# Redesigning an antibody against a putative quinol monooxygenase

The target is a putative quinol monooxygenase from the Klebsiella/Raoultella group: MGMHVDLLVTLQPREDRVSELHESLLQLREASLAEPGCIDYRLGRAQSPCQKFYLSERWANEQALEKHEGMLHFIEGVQRIEACCLSVEIQKLVWSE

The starting antibody Fv, with heavy (HC) and light (LC) chains each numbered sequentially: VH: EVKLLESGPGLVAPSESLSITCTISGFPIEDSSFSWIRQPPGKGLEWLGVIDQNGDEYFNSLFKSRLSITRDNSKSQVFLEMDSLQTDDTAMYYCAKSFMYGRLHYWGQGTSVTVSS VL: EIVMTQSPKFMSTSIGDRVNITCKATQNIRFRLTWYQQKPGQSPQALIFLAKIQVTGVPARFTGSGSGTDFTLTINNVKSEDLADYFCLQTYDDVITFGSGTKLEIK

The two are predicted to dock like this:
């Protein structure tokens, strides 16, 4: 049993691509949740006036995340995200429990 | 449109310090990481260091003792300070914005720094 | 620190040719590799990230492959505008490192 890998992704959409980004993230979430190694994959939007999106991901271990990064839905999703965003930041986390 | 523009002194005397400002426009910078890179004439790229959104810095070990990187989010600026310059510090200096998976996606045009008497 | 060994240092080729440029890492960096093109007098531009994913707007003739320690940039059907220096960059570690570069000349 390996240690979980927790990710927080912060996405700043291009002004004219907010809806396209949202749809792309929903599609990526659906496909990612179907992977056996995906424990959790949550999409959030900022409630304030800012246009930021967030992904909170939990993977069973590093091997599960590595497999995810080789999947077609990941590759296509990352390309769509790159086209829709001004900035994307990804952080590994340790959640306080 | 995202743009980065470096502004530096041009000419620096040996043993003095270098200060370069990177000014960013086109988006708010508070959630972004920025790197400094240099390129000596006719040579390859040398990554100097990065400042992340929390203000934490990471440096190339060869330069660590001489470098400081700071940021001012309210002015949309990132700063490079380098101490004790010598003639082999002559280079084009770039700032670059990180993108997902550490890619340096947006680059400034660079500012030339010559270290000479 | 992860060292990136890039080869060849210099390559001369003809329009229409297929060119391979390689980078080798001193440790497993998974897919955390980006390829850059730097045309004379310009800042570097990213071509390929995560070893194999094309940056938006980059011509399809640029492709990337490899994982772990061995990586290849392939330029199919070389064109005159491909005259440039090419660099790999590893982003696996917090301290990122460039390869030494490949100068591509077009005959």
């Amino acid at each position: 049993m390996g240690m979980h890998v927790d990710l927080l992704v912060t996405l700043q959409p291009r002004e004219d691509r907010v809806s396209e980004l949202h749809e792309s993230l929903l599609q990526l979430r659906e496909a990612s949740l179907a992977e056996p190694g995906c424990i959790d994959y949550r999409l959030g939007r900022a409630q304030s006036p800012c246009q930021k999106f967030y992904l909170s991901e939990r993977w069973a271990n590093e091997q599960a995340l590595e497999k995810h990064e080789g999947m077609l839905h990941f590759i296509e999703g990352v390309q769509r995200i790159e086209a829709c965003c001004l900035s994307v930041e990804i952080q590994k986390l340790v959640w306080s429990e | 449109e995202v743009k980065l523009l470096e502004s530096g002194p041009g000419l620096v005397a040996p043993s003095e310090s270098l200060s370069i400002t990177c000014t960013i426009s086109g988006f708010p910078i508070e959630d972004s990481s920025f790197s400094w890179i240099r390129q000596p004439p006719g040579k390859g790229l040398e990554w100097l260091g990065v400042i992340d959104q929390n203000g934490d810095e990471y440096f190339n070990s060869l330069f660590k003792s001489r470098l400081s990187i700071t940021r001012d989010n309210s002015k949309s600026q990132v700063f490079l300070e380098m101490d004790s310059l010598q003639t082999d510090d002559t280079a084009m200096y770039y700032c670059a914005k990180s993108f997902m998976y550490g890619r340096l996606h947006y680059w400034g045009q660079g500012t030339s720094v010559t270290v000479s008497s | 620190e992860i060292v990136m060994t890039q080869s060849p240092k210099f390559m001369s080729t003809s329009i229409g040719d297929r060119v391979n440029i390689t980078c080798k890492a001193t440790q497993n960096i998974r897919f955390r590799l980006t390829w850059y093109q730097q045309k004379p007098g310009q800042s570097p531009q990213a071509l390929i990230f995560l070893a194999k994913i094309q940056v938006t707007g980059v011509p399809a003739r640029f492709t990337g492959s490899g994982s772990g320690t061995d990586f290849t940039l392939t330029i199919n059907n070389v064109k005159s505008e491909d005259l440039a220096d090419y660099f790999c960059l590893q982003t696996y570690d917090d301290v990122i490192t460039f390869g030494s570069g490949t100068k591509l000349e077009i005959k």

All structures and outcomes here are computed predictions, unconfirmed by experiment.

1. HC H105K + LC F31R ranks higher than the starting design and becomes the incumbent. In CDR-H3, HC H105 only grazes target E82, whereas lysine forms a salt bridge with it, despite sitting near the positive target R14. In CDR-L1, LC F31 has no stable contact, while arginine brushes target E66, E69 and G70. Both swaps bring positive charge to acidic surfaces, so either could be responsible.

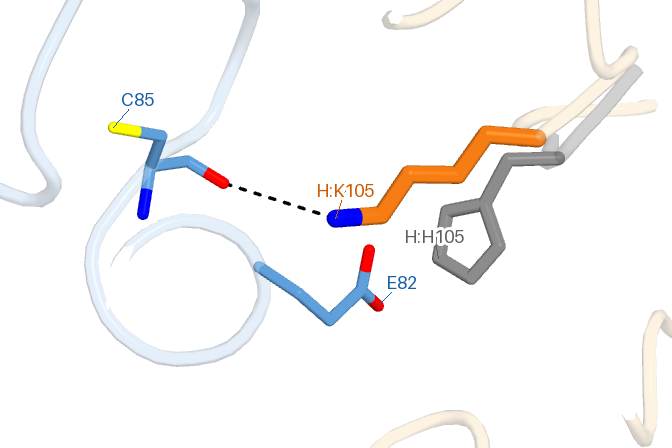
HC H105K beside target E82 and C85, with the old side chain in gray, the new one in orange and target residues in blue. Only one of the repeated predictions is pictured each time, with dashes for its possible hydrogen bonds; the text goes by what most predictions agree on, which may be fewer bonds.

2. HC Y101S + LC Q54T ranks far lower than the incumbent and is dropped. The CDR-H3 tyrosine lies against target F74 and I90, but little serine hardly reaches I90. In CDR-L2, the threonine gains a backbone hydrogen bond to target Q79. Uncovering the hydrophobic patch probably costs more than the new contacts repay, though the swaps are not tested separately.

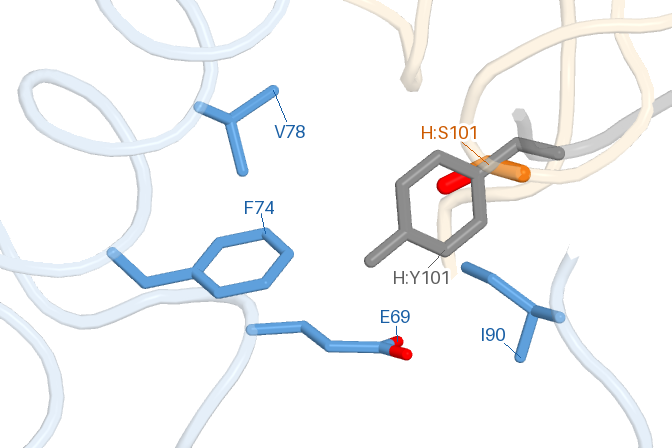
HC Y101S with target E69, F74, V78 and I90.

3. With LC R32Y + LC K52V, the modelled interaction gets stronger, and both swaps are kept. In CDR-L1, tyrosine replaces a salt bridge to target E69 with a hydrogen bond and close packing. In CDR-L2, valine gives up the lysine's contact with target I75. Elsewhere, HC Y101 reaches target V78, and HC K105 no longer sits close to target R14, so some of the benefit may be indirect.

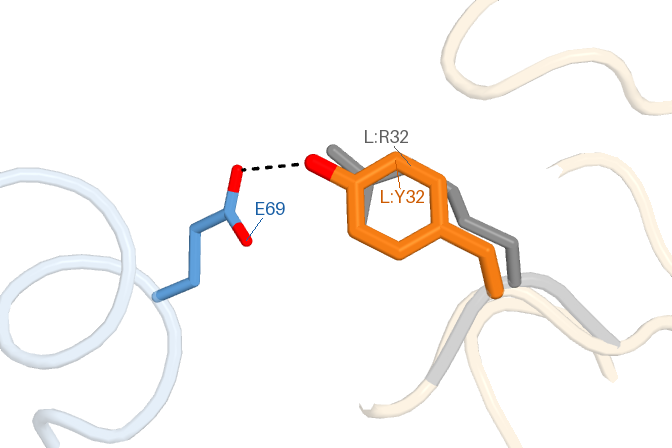
LC R32Y next to target E69.

4. HC S32N + HC N54D + HC F99L underperforms in silico, so the incumbent stays. The CDR-H1 asparagine gains a hydrogen bond to target S87, while HC K97 loses its own. HC position 54, in CDR-H2, has no lasting contact either way. In CDR-H3, leucine gives up the phenylalanine's packing against target V88 and takes over HC M100's backbone hydrogen bond to it. The new bonds seem largely to replace existing ones.

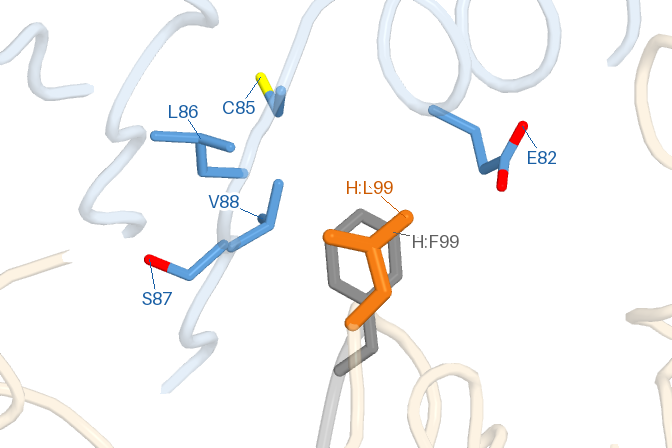
HC F99L among target E82, C85, L86, S87 and V88.

5. For HC S32N + HC F99L, the predicted effect is negative, and the mutant is set aside. Leucine now contacts target E82, C85, S87 and V88, but the same hydrogen bonds change hands, and HC K105 loses its bond to the backbone of target C85. The setback evidently does not require HC N54D, although either remaining swap could cause it.

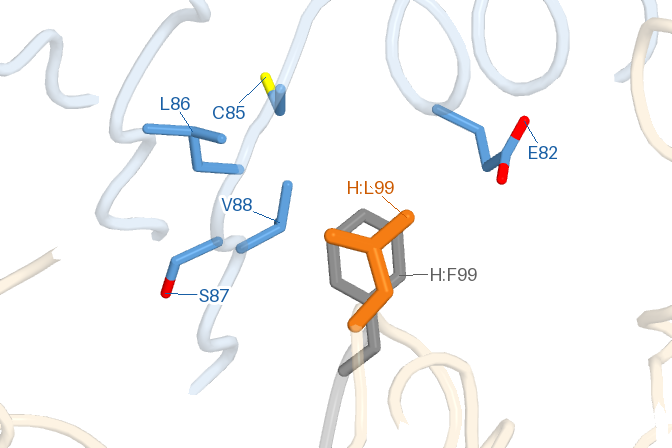
HC F99L beside target E82 and the strand from C85 to V88.

6. HC S33L + HC Y101K ranks about level with the incumbent and is not adopted. In CDR-H1, leucine rests against target E89, which serine only skims. The lysine loses the tyrosine's packing with target F74, V78 and I90, making just light contact with E89 and I90. Either the leucine compensates, or a long, positive side chain near E89 is a tolerable substitute for the ring.

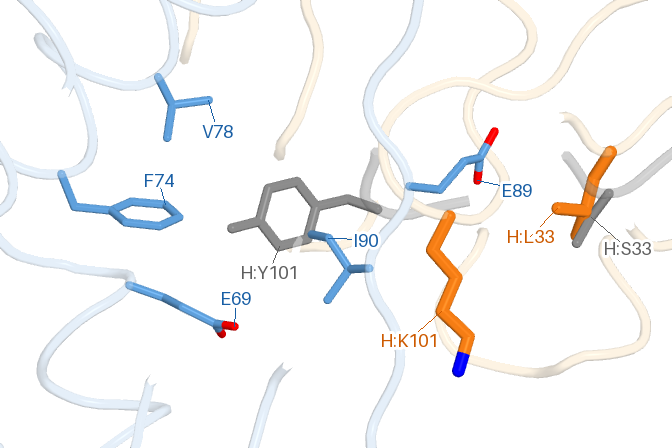
HC Y101K and HC S33L with target F74, V78, E89 and I90.

7. HC D31N + LC T56F leaves the modelled interaction essentially unchanged, and neither swap is kept. Neutralizing the CDR-H1 aspartate removes its salt bridge with target K52. In CDR-L2, phenylalanine retains the backbone hydrogen bond to target E82 but trades the threonine's side-chain bond for contact with target A83. The added packing may offset the polar losses.

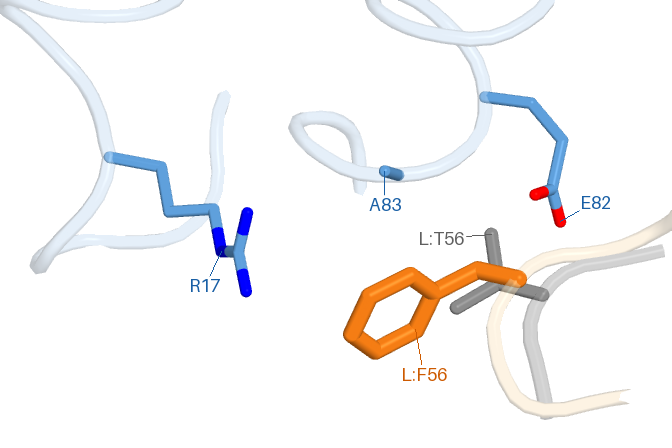
LC T56F near target R17, E82 and A83.

8. HC F99W + LC I53Q is expected to be a much weaker binder and is discarded. Tryptophan adds a hydrogen bond to target E82 and covers more of the neighboring strand, yet HC M100 loses its backbone bond to target V88. In CDR-L2, isoleucine nestles against target I75, V78 and Q79, whereas polar glutamine only grazes F74 and I75. Crowding at the strand and lost hydrophobic contact on the helix are both plausible causes.

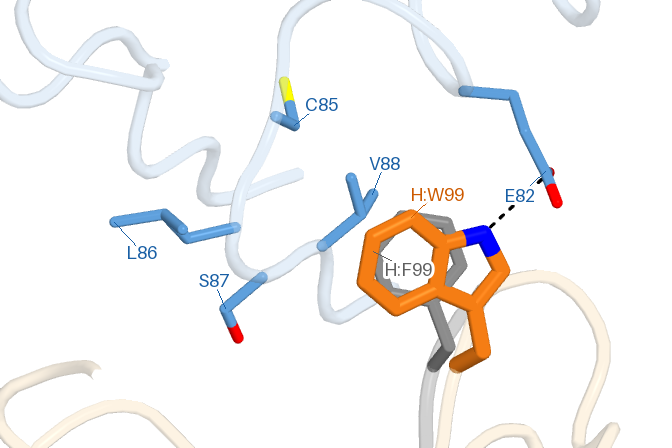
HC F99W with target E82 and C85 through V88.

9. HC Q53F + HC F99L + LC Q54R ranks lower, leaving the incumbent in place. In CDR-H2, phenylalanine exchanges a hydrogen bond to target Q91 for packing against E89 and Q91. The leucine and arginine keep their predecessors' contacts. However, HC M100 and HC K105 lose their bonds to the target backbone, and HC K105 again approaches target R14, which may explain the decline.

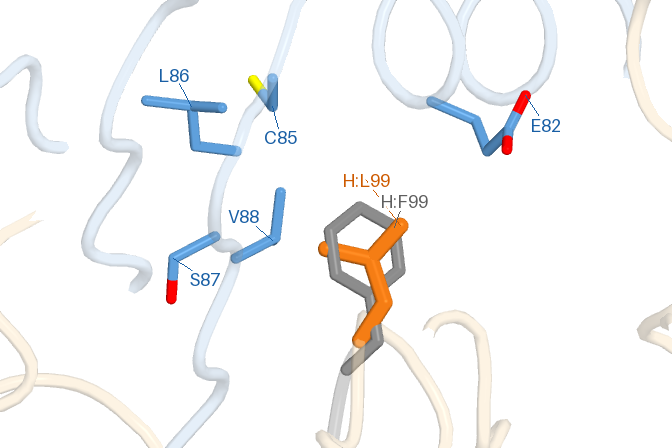
HC F99L facing target E82, S87 and V88.

10. HC Y101S + HC Y106F + LC F49R severely underperforms in silico and goes no further. The prediction cannot place this mutant reliably, so its contacts are unknown. In the incumbent, HC Y101 covers the hydrophobic patch, CDR-H3's Y106 leans on target L86 and hydrogen-bonds to its backbone, and framework residue LC F49 meets target V78 and E82. Stripping away rings and a hydroxyl while putting a charge beside V78 may remove too much support.

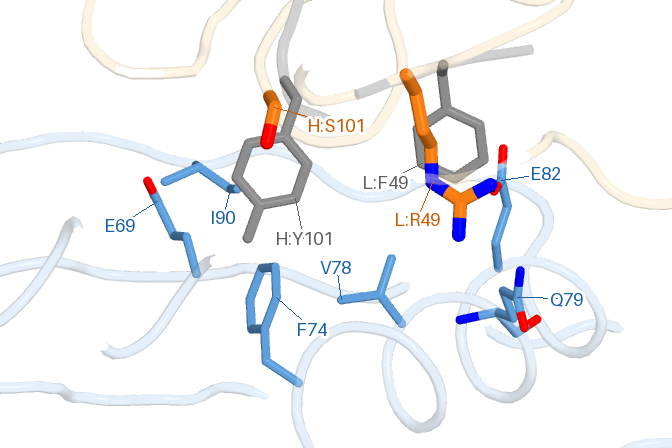
LC F49R and HC Y101S with target F74, V78, E82 and I90.

11. The modelled interaction gets weaker with LC R30M + LC L50I, so the incumbent holds. In CDR-L1, methionine lies against target E62 and E66 but cannot reproduce the arginine's salt bridges to E62 and E69. In CDR-L2, isoleucine contacts target F74 as leucine does. That makes the lost charge the likelier cause.

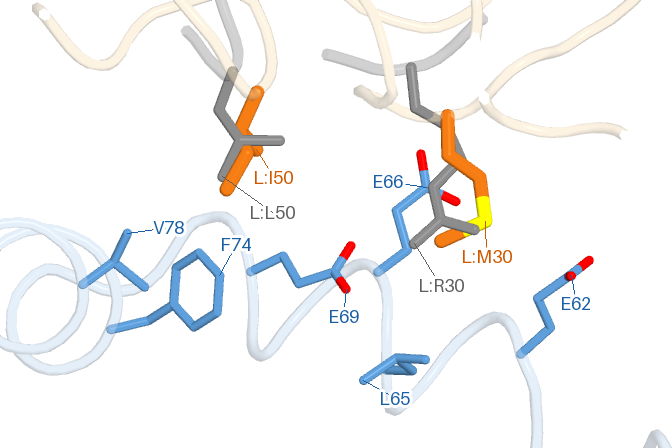
LC R30M and LC L50I alongside target E62, E66, E69 and F74.

12. HC S98A + LC Q54M has a roughly neutral predicted effect and is not carried forward. Serine and alanine alike only brush target E89 from CDR-H3. Methionine loses the backbone hydrogen bond to target Q79, while HC F99 gains contact with target L86. Neither swapped side chain appears to contribute much.

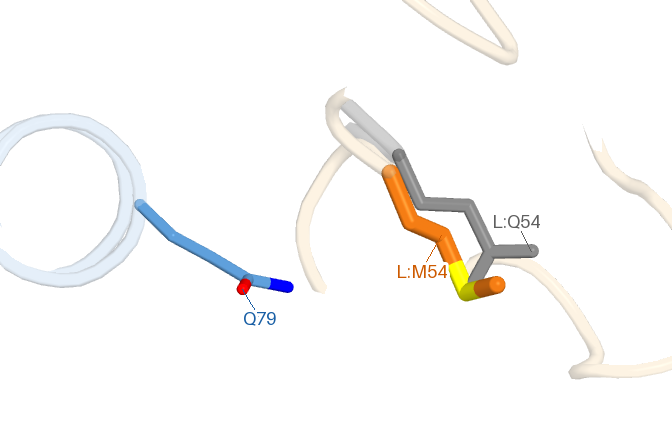
LC Q54M next to target Q79.

13. HC Q53F + HC F99L + HC R103Y outperforms the incumbent in silico and replaces it. In CDR-H3, tyrosine trades the arginine's salt bridge with target E82 for a hydrogen bond plus packing. Leucine fits against target E82, C85 and L86 and takes over the backbone bond to V88, while phenylalanine covers target E89 and Q91. Mutant 9 shares the first two swaps, which points to HC R103Y helping in this combination, although the absence of LC Q54R could also matter.

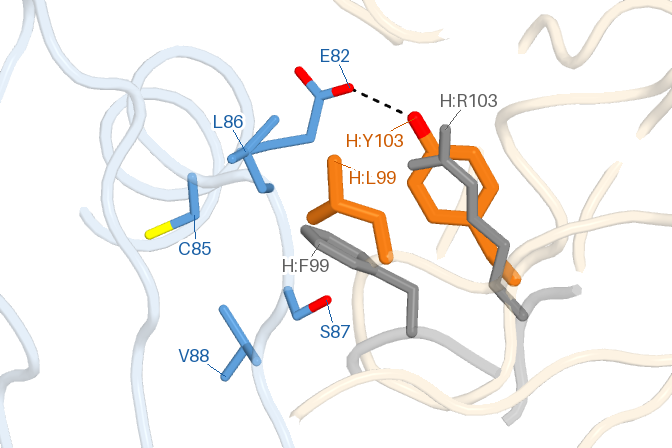
HC F99L and HC R103Y around target E82 and C85 through V88.

14. HC S98H + LC Q54S ranks about the same as the new incumbent, which stays. Histidine shifts a glancing contact from target E89 to L86, and the LC serine preserves the backbone hydrogen bond to target Q79. A bond made through the backbone needs no particular side chain, which may explain this tolerance.

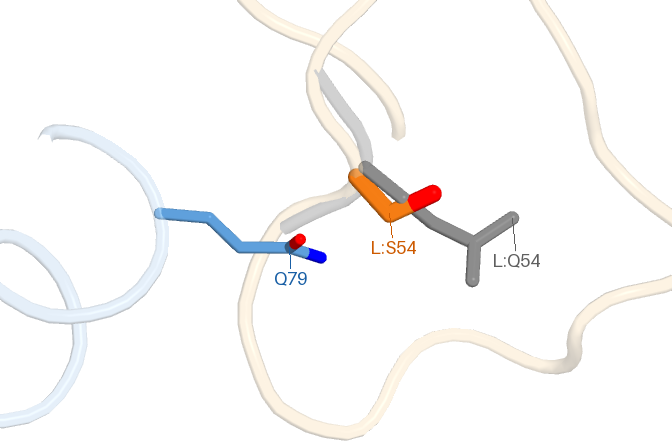
LC Q54S beside target Q79.

15. LC R30N + LC Y32A is expected to be a weaker binder and is rejected. Asparagine loses the salt bridges to target E62 and E69 and scarcely reaches E66. Alanine gives up the tyrosine's hydrogen bond and packing with target E69. Together, these short, neutral side chains seem to loosen CDR-L1's hold on the acidic helix.

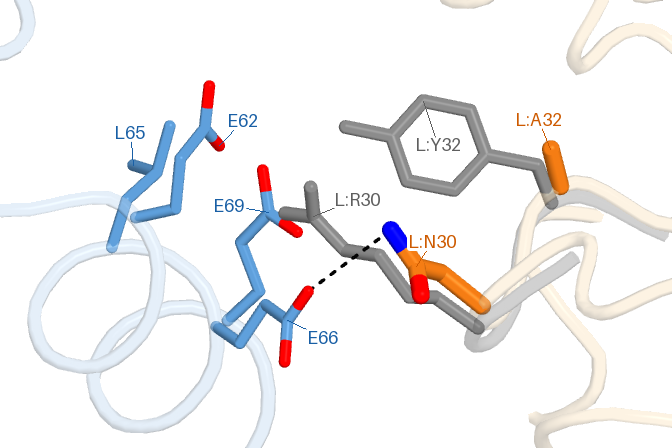
LC R30N and LC Y32A opposite target E62, L65, E66 and E69.

The best design overall is mutant 13, which ranks far higher than the start. It carries HC Q53F + F99L + R103Y + H105K and LC F31R + R32Y + K52V.

Its sequence is: VH: EVKLLESGPGLVAPSESLSITCTISGFPIEDSSFSWIRQPPGKGLEWLGVIDFNGDEYFNSLFKSRLSITRDNSKSQVFLEMDSLQTDDTAMYYCAKSLMYGYLKYWGQGTSVTVSS VL: EIVMTQSPKFMSTSIGDRVNITCKATQNIRRYLTWYQQKPGQSPQALIFLAVIQVTGVPARFTGSGSGTDFTLTINNVKSEDLADYFCLQTYDDVITFGSGTKLEIK

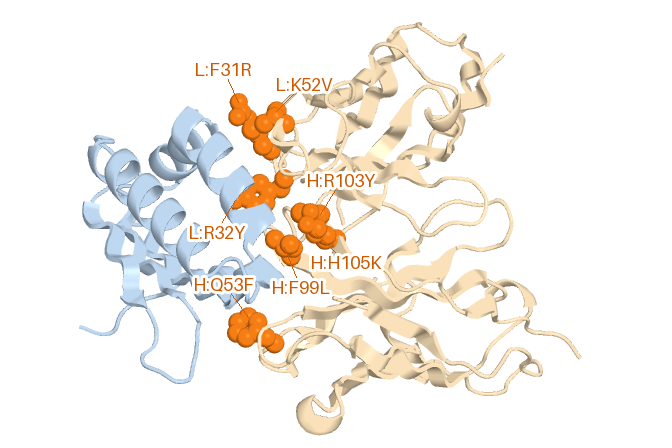
The final complex, with the target in pale blue, the binder in pale orange and side chains that differ from the start as orange spheres.

So what does this target want? The predictions favor a mix of positive charges and tyrosines around its glutamates. LC R30 and LC Y32 serve the helix bearing target E62, E66 and E69, while HC K105 and HC Y103 converge on target E82. A salt bridge is not always the preferred option, since arginine gives way to tyrosine in two improved mutants, each time alongside other swaps.

Over target F74, I75, V78 and I90, the favored design places hydrophobic or aromatic side chains: HC M100 and Y101, and LC F49, L50 and I53. Along the target strand, it pairs backbones with V88 and lays HC F53 across E89 and Q91. Leucine at HC 99 appears to depend on context, coming out ahead only in the mutant that also has HC Y103. HC 98 and LC 54 look comparatively permissive.

The predictions argue against removing the charge at LC 30, shrinking HC 101 to serine, enlarging HC 99 to tryptophan, or putting polar or charged residues at LC 49 and LC 53. Each warning comes from combined swaps, so the blame on any single position remains an inference.